Interviewer: We start with a 94-residue minibinder against an HK97 gp10 family phage protein from Bacillaceae.

The target sequence is: MGDMNFNLKIDKKTAKYFQKTMPHKLTEAKNRAVEAMGKVWADETKELTRNEGHIQTGLYVNSIGYNTGSPASDGDVIHKIVDKNGKTILETGSNVAYAGYLEKKYNLMARGLDISSERMQKVAKTQIKDTLFG

The starting binder is: VDLNLGVMRYRVVNGPGGVPDRFEITTLDVLKRAILIVMKEMKEVNPPLYEKAKKLYERVDAIEPDADVSEETMDEVIDLVFENILEENGLTLN

The predicted pose of the binder on its target:
């Protein structure tokens, strides 16, 4: 086949513009990856909480990672992203007053992490690919 | 080689109140994943680019997890991604 050039030529100004935006996409990739991981973890942990019957009003289960309805409010949710020193860190969980005691007793968030670990890796890799190559 | 992206596995439970988990992604994690994507996609269709990516991966994978990634290394990876995108779209740099 050889290196016959059948293809459209890309304008050098367009290529230079793309290359200048790529460092920003690295930061975007980190943010999108960690958000996707957090969503998978939260969904699994909510489901574990429901399946084991740790629901009274729904306040705790609806507060895990993101708000899924009454009686939880946005203030009951922990969801904080920090970018520093080449790291993007998501802190996520529940701000409900008794969340710590539930975790000590039932370990739902840690167990949710163990259950979801493989899927978290998969969604993070997909977000990195889509952000940088897509 | 499959990159295992960062997940913080410990928790600190300090009494009543919230119990956060921490999930961490570094620039180095993203760069390693990007090179692996180039390697996977170019192995059959652009073996020279595959070999270039493979050599870069070996260097980047050797970087200590806590080390700063030099601007030169980031630029090399960015160039690989750009070359992959050109190949995938049938484009050449004029």
């Amino acid at each position: 086949m050889g290196d016959m050039n059948f293809n459209l030529k890309i304008d050098k100004k367009t290529a230079k513009y793309f290359q200048k935006t790529m460092p920003h996409k690295l930061t975007e990739a980190k943010n999108r990856a960690v958000e996707a991981m957090g969503k998978v973890w939260a969904d699994e942990t909510k489901e574990l909480t429901r399946n084991e019957g740790h629901i009274q009003t729904g306040l705790y289960v609806n507060s895990i990672g993101y708000n899924t309805g009454s009686p939880a409010s946005d203030g009951d949710v922990i969801h904080k992203i920090v970018d520093k020193n080449g790291k993007t860190i998501l802190e996520t969980g529940s701000n409900v007053a008794y969340a710590g005691y539930l975790e000590k007793k039932y370990n739902l968030m840690a167990r949710g992490l163990d259950i979801s670990s493989e899927r978290m890796q998969k969604v993070a890799k997909t977000q990195i690919k889509d952000t940088l190559f897509g | 080689v499959d990159l295992n992206l960062g997940v913080m596995r410990y928790r600190v439970v300090n009494g009543p109140g919230g119990v956060p988990d921490r999930f961490e992604i570094t620039t180095l994690d993203v760069l390693k994943r990007a090179i692996l994507i180039v390697m996977k996609e170019m192995k059959e269709v652009n073996p020279p680019l595959y070999e270039k990516a493979k050599k870069l991966y070996e260097r980047v994978d050797a970087i200590e997890p806590d080390a700063d990634v030099s601007e030169e290394t980031m630029d090399e990876v960015i160039d690989l991604v750009f070359e992959n995108i050109l190949e995938e779209n049938g484009l050449t740099l004029n």

How does it sit?

Designer: The binder's second strand pairs with the target strand around Thr88 to Thr92. Its first and third helices lie against target helices, and its tail runs beside target Leu8 to Ile10. All structures and outcomes here are computed predictions, untested by experiment.

Interviewer: In that second strand, binder Pro20 touches target Ile78 and Glu91. Would P20V be expected to mature affinity?

Designer: Yes, predicted affinity rises greatly. Valine keeps both contacts and adds target Thr92. Elsewhere, binder Asp79 and Gly90 gain hydrogen bonds to target Gln19 and Leu8. Proline lacks a backbone NH and restricts backbone shape, so valine probably suits the strand better. This variant becomes the template, the design that replacements are made in and compared with.

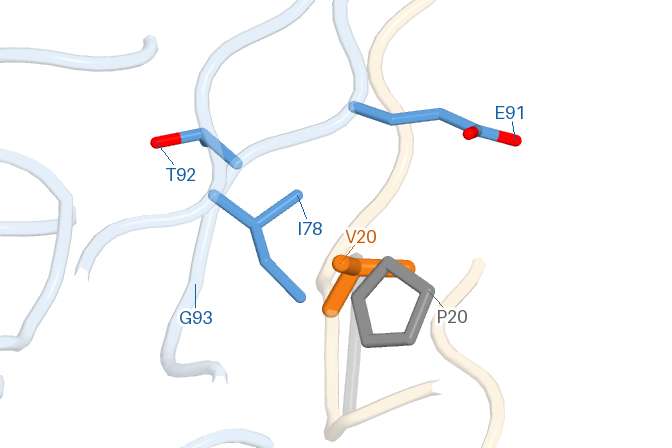
P20V, with the old side chain gray, the new one orange, and target Ile78, Glu91, Thr92 and Gly93 blue. Dashes in these pictures mark polar contacts in a single prediction; only those that persist from model to model count as bonds in the text.

Interviewer: The binder's terminal Asn94 touches target Lys9 and pairs backbones with Ile10. Is N94S better, worse or the same?

Designer: About the same, by prediction. Serine keeps those contacts and adds a hydrogen bond to the Ile10 backbone, perhaps worth little at a mobile chain end. The template stands.

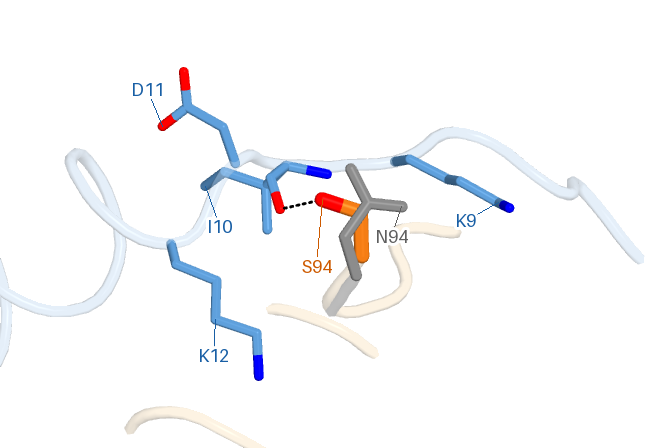
N94S beside target Lys9, Ile10, Asp11 and Lys12.

Interviewer: Binder Ile25, in the second strand, rests against target Lys30 and Val34. Would I25A compromise the hold?

Designer: Unlikely; the modelled hold stays about level. Alanine loses Val34 but retains Lys30 and the backbone bond to target Thr88, which may matter more than bulk. Ile25 stays.

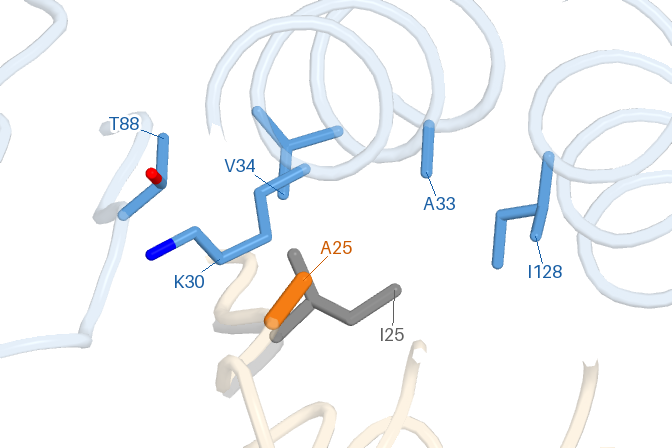
I25A near target Lys30, Val34 and Thr88.

Interviewer: In the third helix, binder Asp79 hydrogen-bonds to target Gln19. Is D79T an affinity-maturing replacement?

Designer: No, predicted affinity stays flat, and it isn't kept. Threonine also bonds to Gln19, so that contact apparently needs no charge.

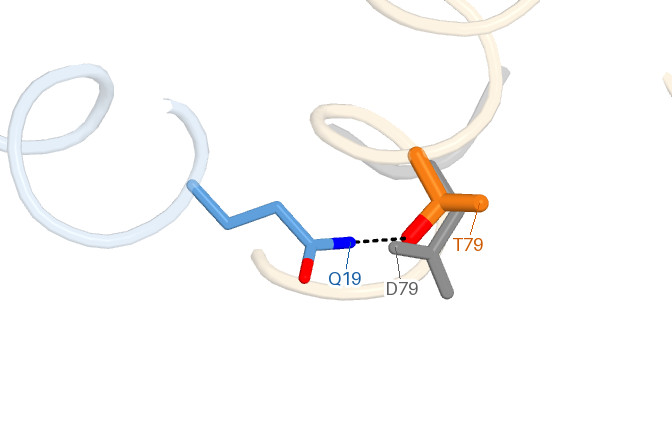
D79T beside target Gln19.

Interviewer: Leu91 in the binder's tail lies against target Leu8 and Ile10. How does L91A compare with the template?

Designer: Predicted binding is similar, so leucine remains. Alanine still reaches both partners, suggesting a small side chain suffices. A salt bridge also appears between binder Asp66 and target Lys87.

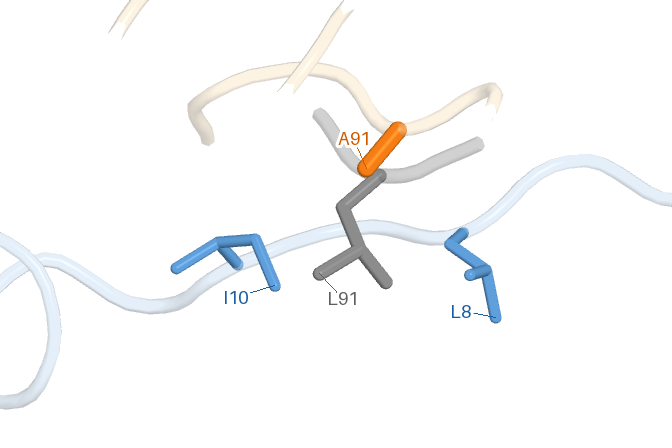
L91A with target Leu8 and Ile10.

Interviewer: Binder Arg22 lies across target Ile89 and Glu91 in the paired strands. Would R22Q loosen the grip?

Designer: Probably not; the computed grip hardly changes. Glutamine gives up Ile89 but hydrogen-bonds to Glu91, plausibly an even trade. The template keeps arginine.

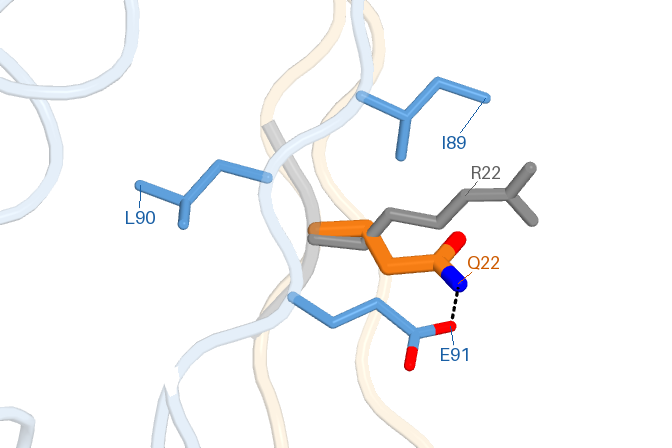
R22Q near target Ile89, Leu90 and Glu91.

Interviewer: On the same strand, binder Val19 meets target Ala99, Glu103 and Met109. Would V19T mature affinity?

Designer: No, expected affinity is level, and valine stays. Threonine preserves those contacts and hydrogen-bonds to the backbone of target Gly100. Its shape resembles valine's, and the bond may only repay the cost of taking its hydroxyl out of water.

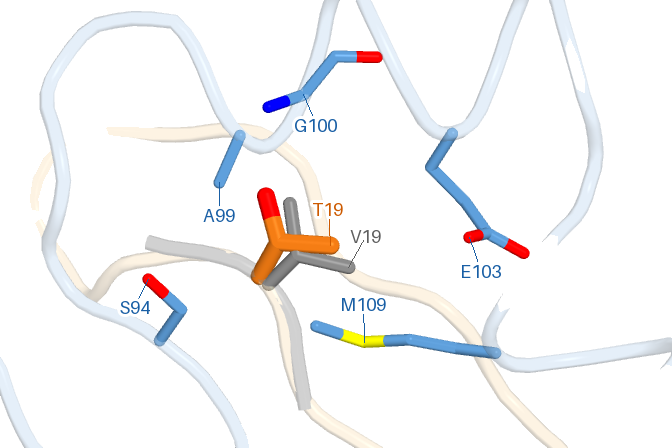
V19T among target Ser94, Ala99, Gly100, Glu103 and Met109.

Interviewer: Glu41, in the binder's first helix, forms a salt bridge with target Lys129. Is E41L better, worse or the same?

Designer: Much the same in the predictions, so it is set aside. Leucine finds no lasting partner, and binder Ala34 leaves target Phe133. The bridge seems to contribute little, as is common when water competes for the charges.

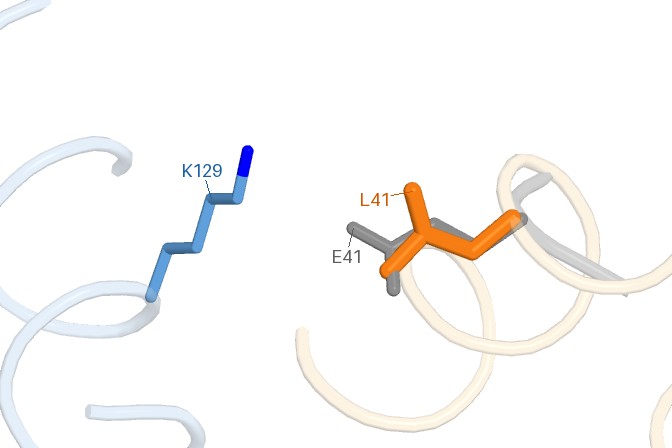
E41L with target Lys129.

Interviewer: In that helix, binder Leu31 touches target Leu26. Would L31V weaken the hold?

Designer: Unlikely; the predicted hold is about unchanged. The shorter valine loses steady contact, but binder Met74 now meets Leu26 and may compensate. Leu31 is retained.

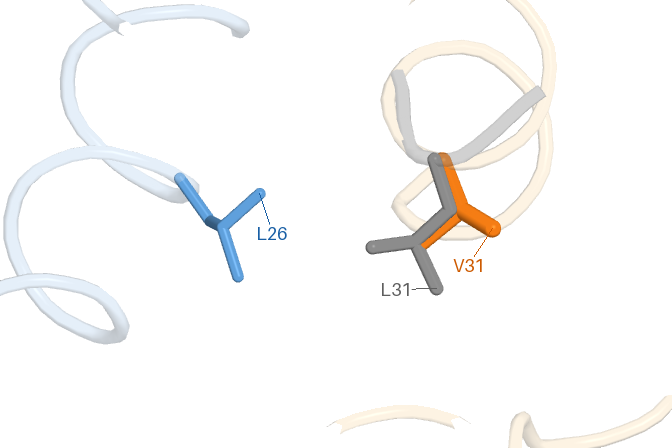
L31V with target Leu26.

Interviewer: Binder Glu24, in the second strand, touches target Ile89 and forms a salt bridge with Lys87. Would E24K mature affinity?

Designer: No, it erodes predicted affinity severely and is dropped. Lysine makes no stable contact, the binder shifts, and its Asp21 and Phe23 lose packing against target Trp41 and Leu90. Turning attraction to Lys87 into repulsion probably unsettles the paired strands.

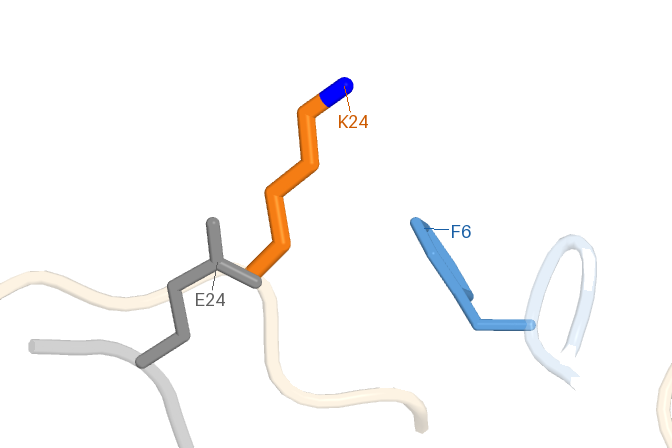
E24K with target Phe6, the old binder overlaid on the new pose.

Interviewer: Along that strand, binder Asp21 touches and hydrogen-bonds to target Trp41. Where does D21F rank against the template?

Designer: About equal in predicted binding, so it isn't adopted. Phenylalanine loses that hydrogen bond but contacts target Trp41, Met109, Ala110 and Leu113. Binder Val12, Val20 and Phe23 each lose some packing, so accommodating the ring may cancel its benefit.

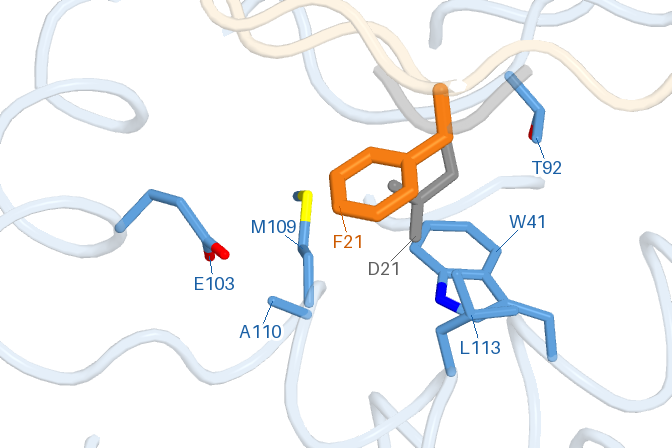
D21F among target Trp41, Met109, Ala110 and Leu113.

Interviewer: Leu93 in the binder's tail only grazes target Ile10, Asp11 and Ala15. Would L93Y compromise the hold?

Designer: Unlikely; the modelled hold is similar. Tyrosine settles against Ala15, while binder Asn94 loses its backbone bond to Ile10, possibly offsetting the gain. The template is unchanged.

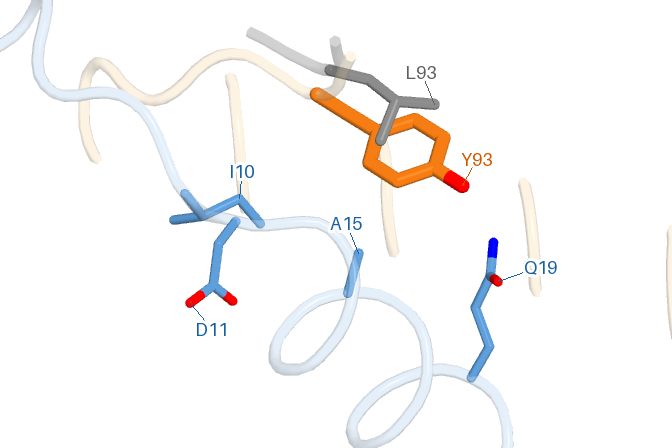
L93Y near target Ile10, Asp11, Ala15 and Gln19.

Interviewer: Binder Phe82, in the third helix, sits against target Ala15 and Phe18. Does F82N count as affinity maturation?

Designer: No, computed affinity stays flat, and phenylalanine remains. Asparagine merely brushes target Gln19 and Met22, and binder Ile85 loses Phe18. The contacts don't explain why this costs so little.

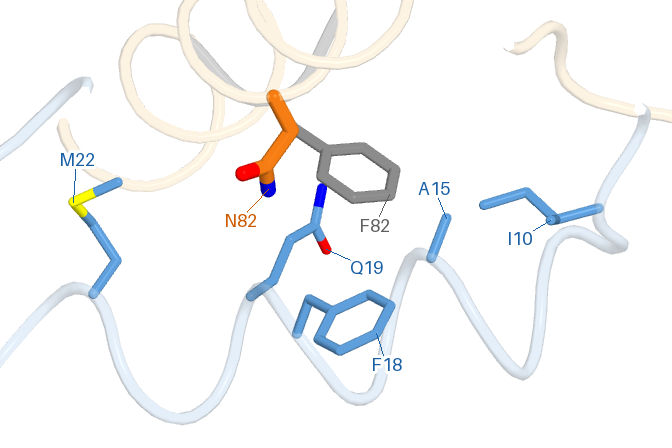
F82N with target Ala15, Phe18, Gln19 and Met22.

Interviewer: Further along that helix, binder Leu86 touches target Ile10. Is L86V better, worse or the same?

Designer: The same, roughly, as predicted binding goes, so it isn't carried forward. Valine still reaches Ile10. The tail loses some backbone bonds while binder Leu5 gains target Ile128, changes that may balance.

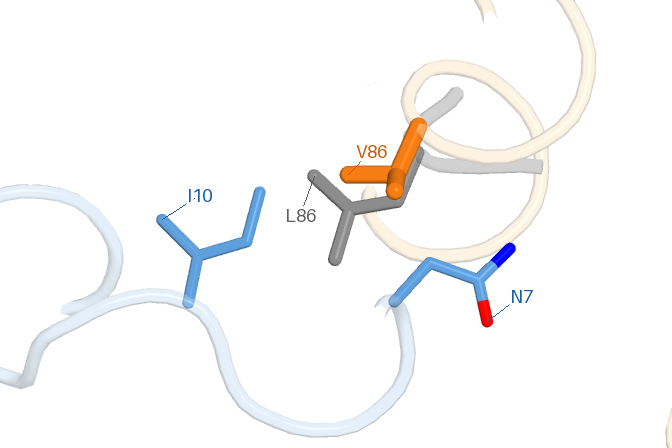
L86V near target Asn7 and Ile10.

Interviewer: This round returns to binder Asp79 and its hydrogen bond to target Gln19. Would D79G loosen the hold?

Designer: Probably not; the expected hold barely moves. Glycine loses the bond, and since threonine keeps it with a similar result, it looks dispensable. Aspartate stays.

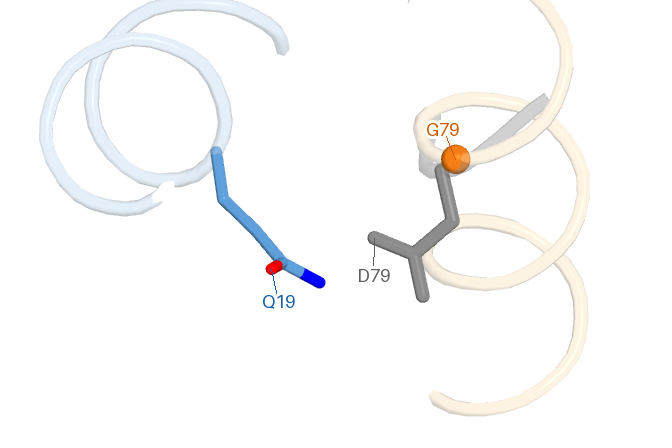
D79G with target Gln19.

Interviewer: Binder Val20 contacts target Ile78, Glu91 and Thr92. Would V20I mature affinity?

Designer: No, predicted affinity holds steady, and valine is kept. Isoleucine touches the same residues. Both branch at the beta carbon and favor strands, which fits the idea that backbone preference matters here.

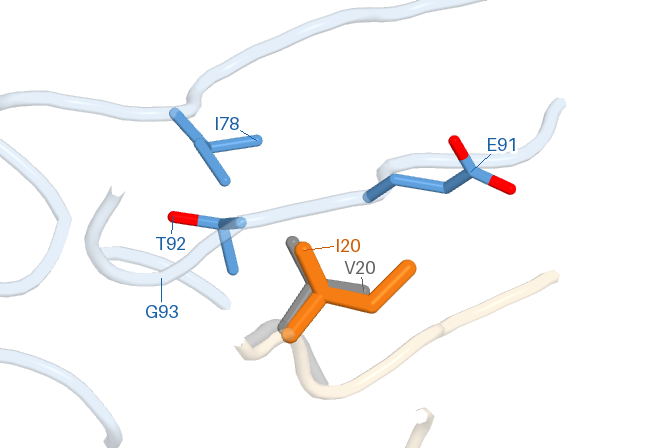
V20I beside target Ile78, Glu91, Thr92 and Gly93.

Interviewer: Back in the tail, binder Leu91 meets target Leu8 and Ile10. How does L91M compare?

Designer: About even in modelled binding, leaving the template as it is. Methionine keeps both contacts, as alanine does, so this site seems to accept nonpolar side chains of different sizes.

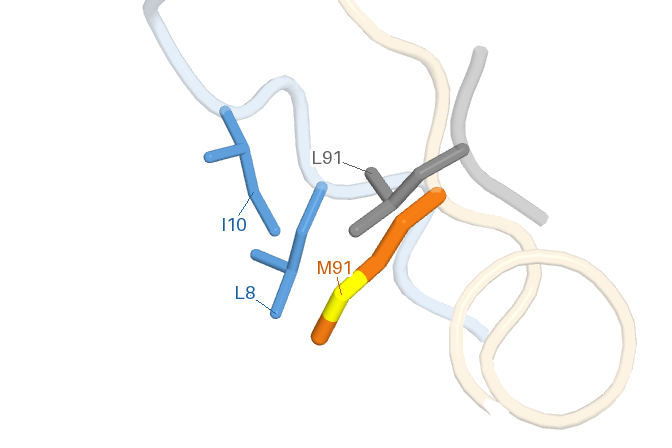
L91M with target Leu8 and Ile10.

Interviewer: Binder Asp21 has its hydrogen bond to target Trp41 and a backbone bond to target Thr92. Would D21A compromise the hold?

Designer: Unlikely; the hold is predicted to tighten, and this becomes the template. Alanine loses the Trp41 hydrogen bond but still touches the ring and pairs with Thr92. Binder Asn14 gains a bond to the backbone of target Gly100, though some tail contacts lapse. Since phenylalanine gives no gain, the likely advantage is removing charge from a largely nonpolar site without adding bulk.

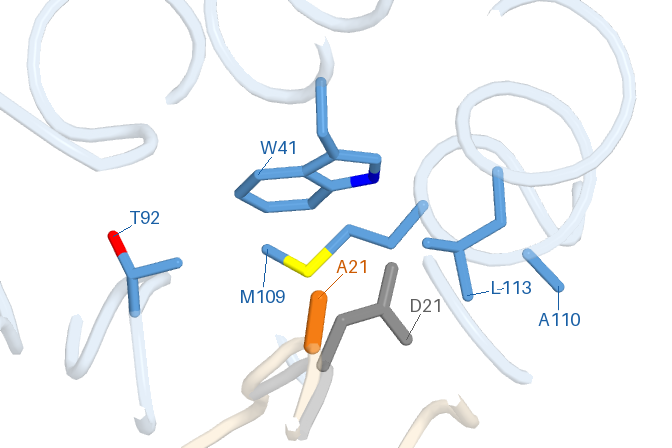
D21A among target Trp41, Thr92, Met109, Ala110 and Leu113.

Interviewer: Met8, in a binder loop, has no lasting contact with the target. Would M8V mature affinity?

Designer: No, predicted affinity is flat, so methionine stays. Valine touches target Met37 and its backbone bonds to target Gln121, while the backbone of binder Leu3 to Leu5 bonds to target Lys125. Why that brings no gain isn't clear from the contacts.

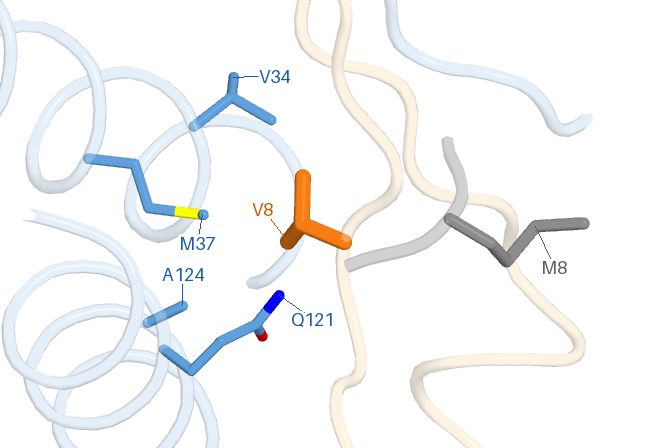
M8V with target Val34, Met37, Gln121 and Ala124, the old binder overlaid on the new pose.

Interviewer: Which design ranks highest overall?

Designer: P20V/D21A, which is predicted to bind far better than the start, with a confidently modelled interface.

Its sequence is: VDLNLGVMRYRVVNGPGGVVARFEITTLDVLKRAILIVMKEMKEVNPPLYEKAKKLYERVDAIEPDADVSEETMDEVIDLVFENILEENGLTLN

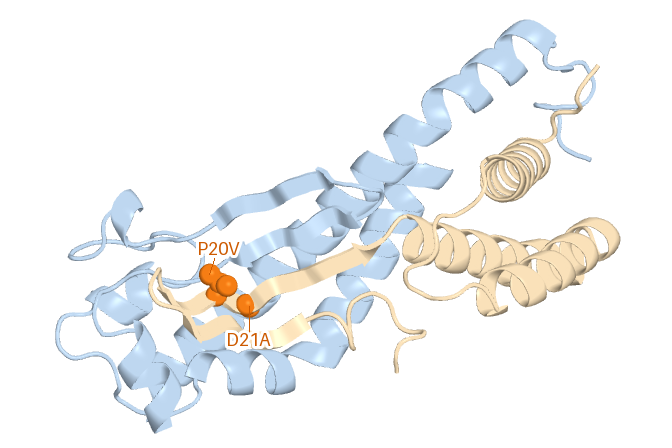
The whole final complex, with the target pale blue, the binder pale orange and the P20V/D21A side chains as orange spheres.

Interviewer: What does this target want from a binder?

Designer: The predictions favor a well-formed strand at binder positions 19 to 25, paired with the target's backbone. Position 20 does best with a strand former, valine or isoleucine, and position 21 with small, uncharged alanine against target Trp41. Position 24 favors glutamate over lysine opposite target Lys87. Binder Phe23 fills a nonpolar pocket including target Met37, Trp41, Leu113 and Met120, though no round tests an alternative.

Around that strand, nonpolar side chains on the binder's helices cover target Phe18, Met22, Leu26 and Phe133, and the tail pairs with target Ile10. The single replacements tried in those regions change predicted binding little, which doesn't show that they could all be made together. Extra contacts alone are no promise of improvement either. Above all, the predictions favor keeping proline out of position 20, both charge and bulk out of position 21, and positive charge away from target Lys87.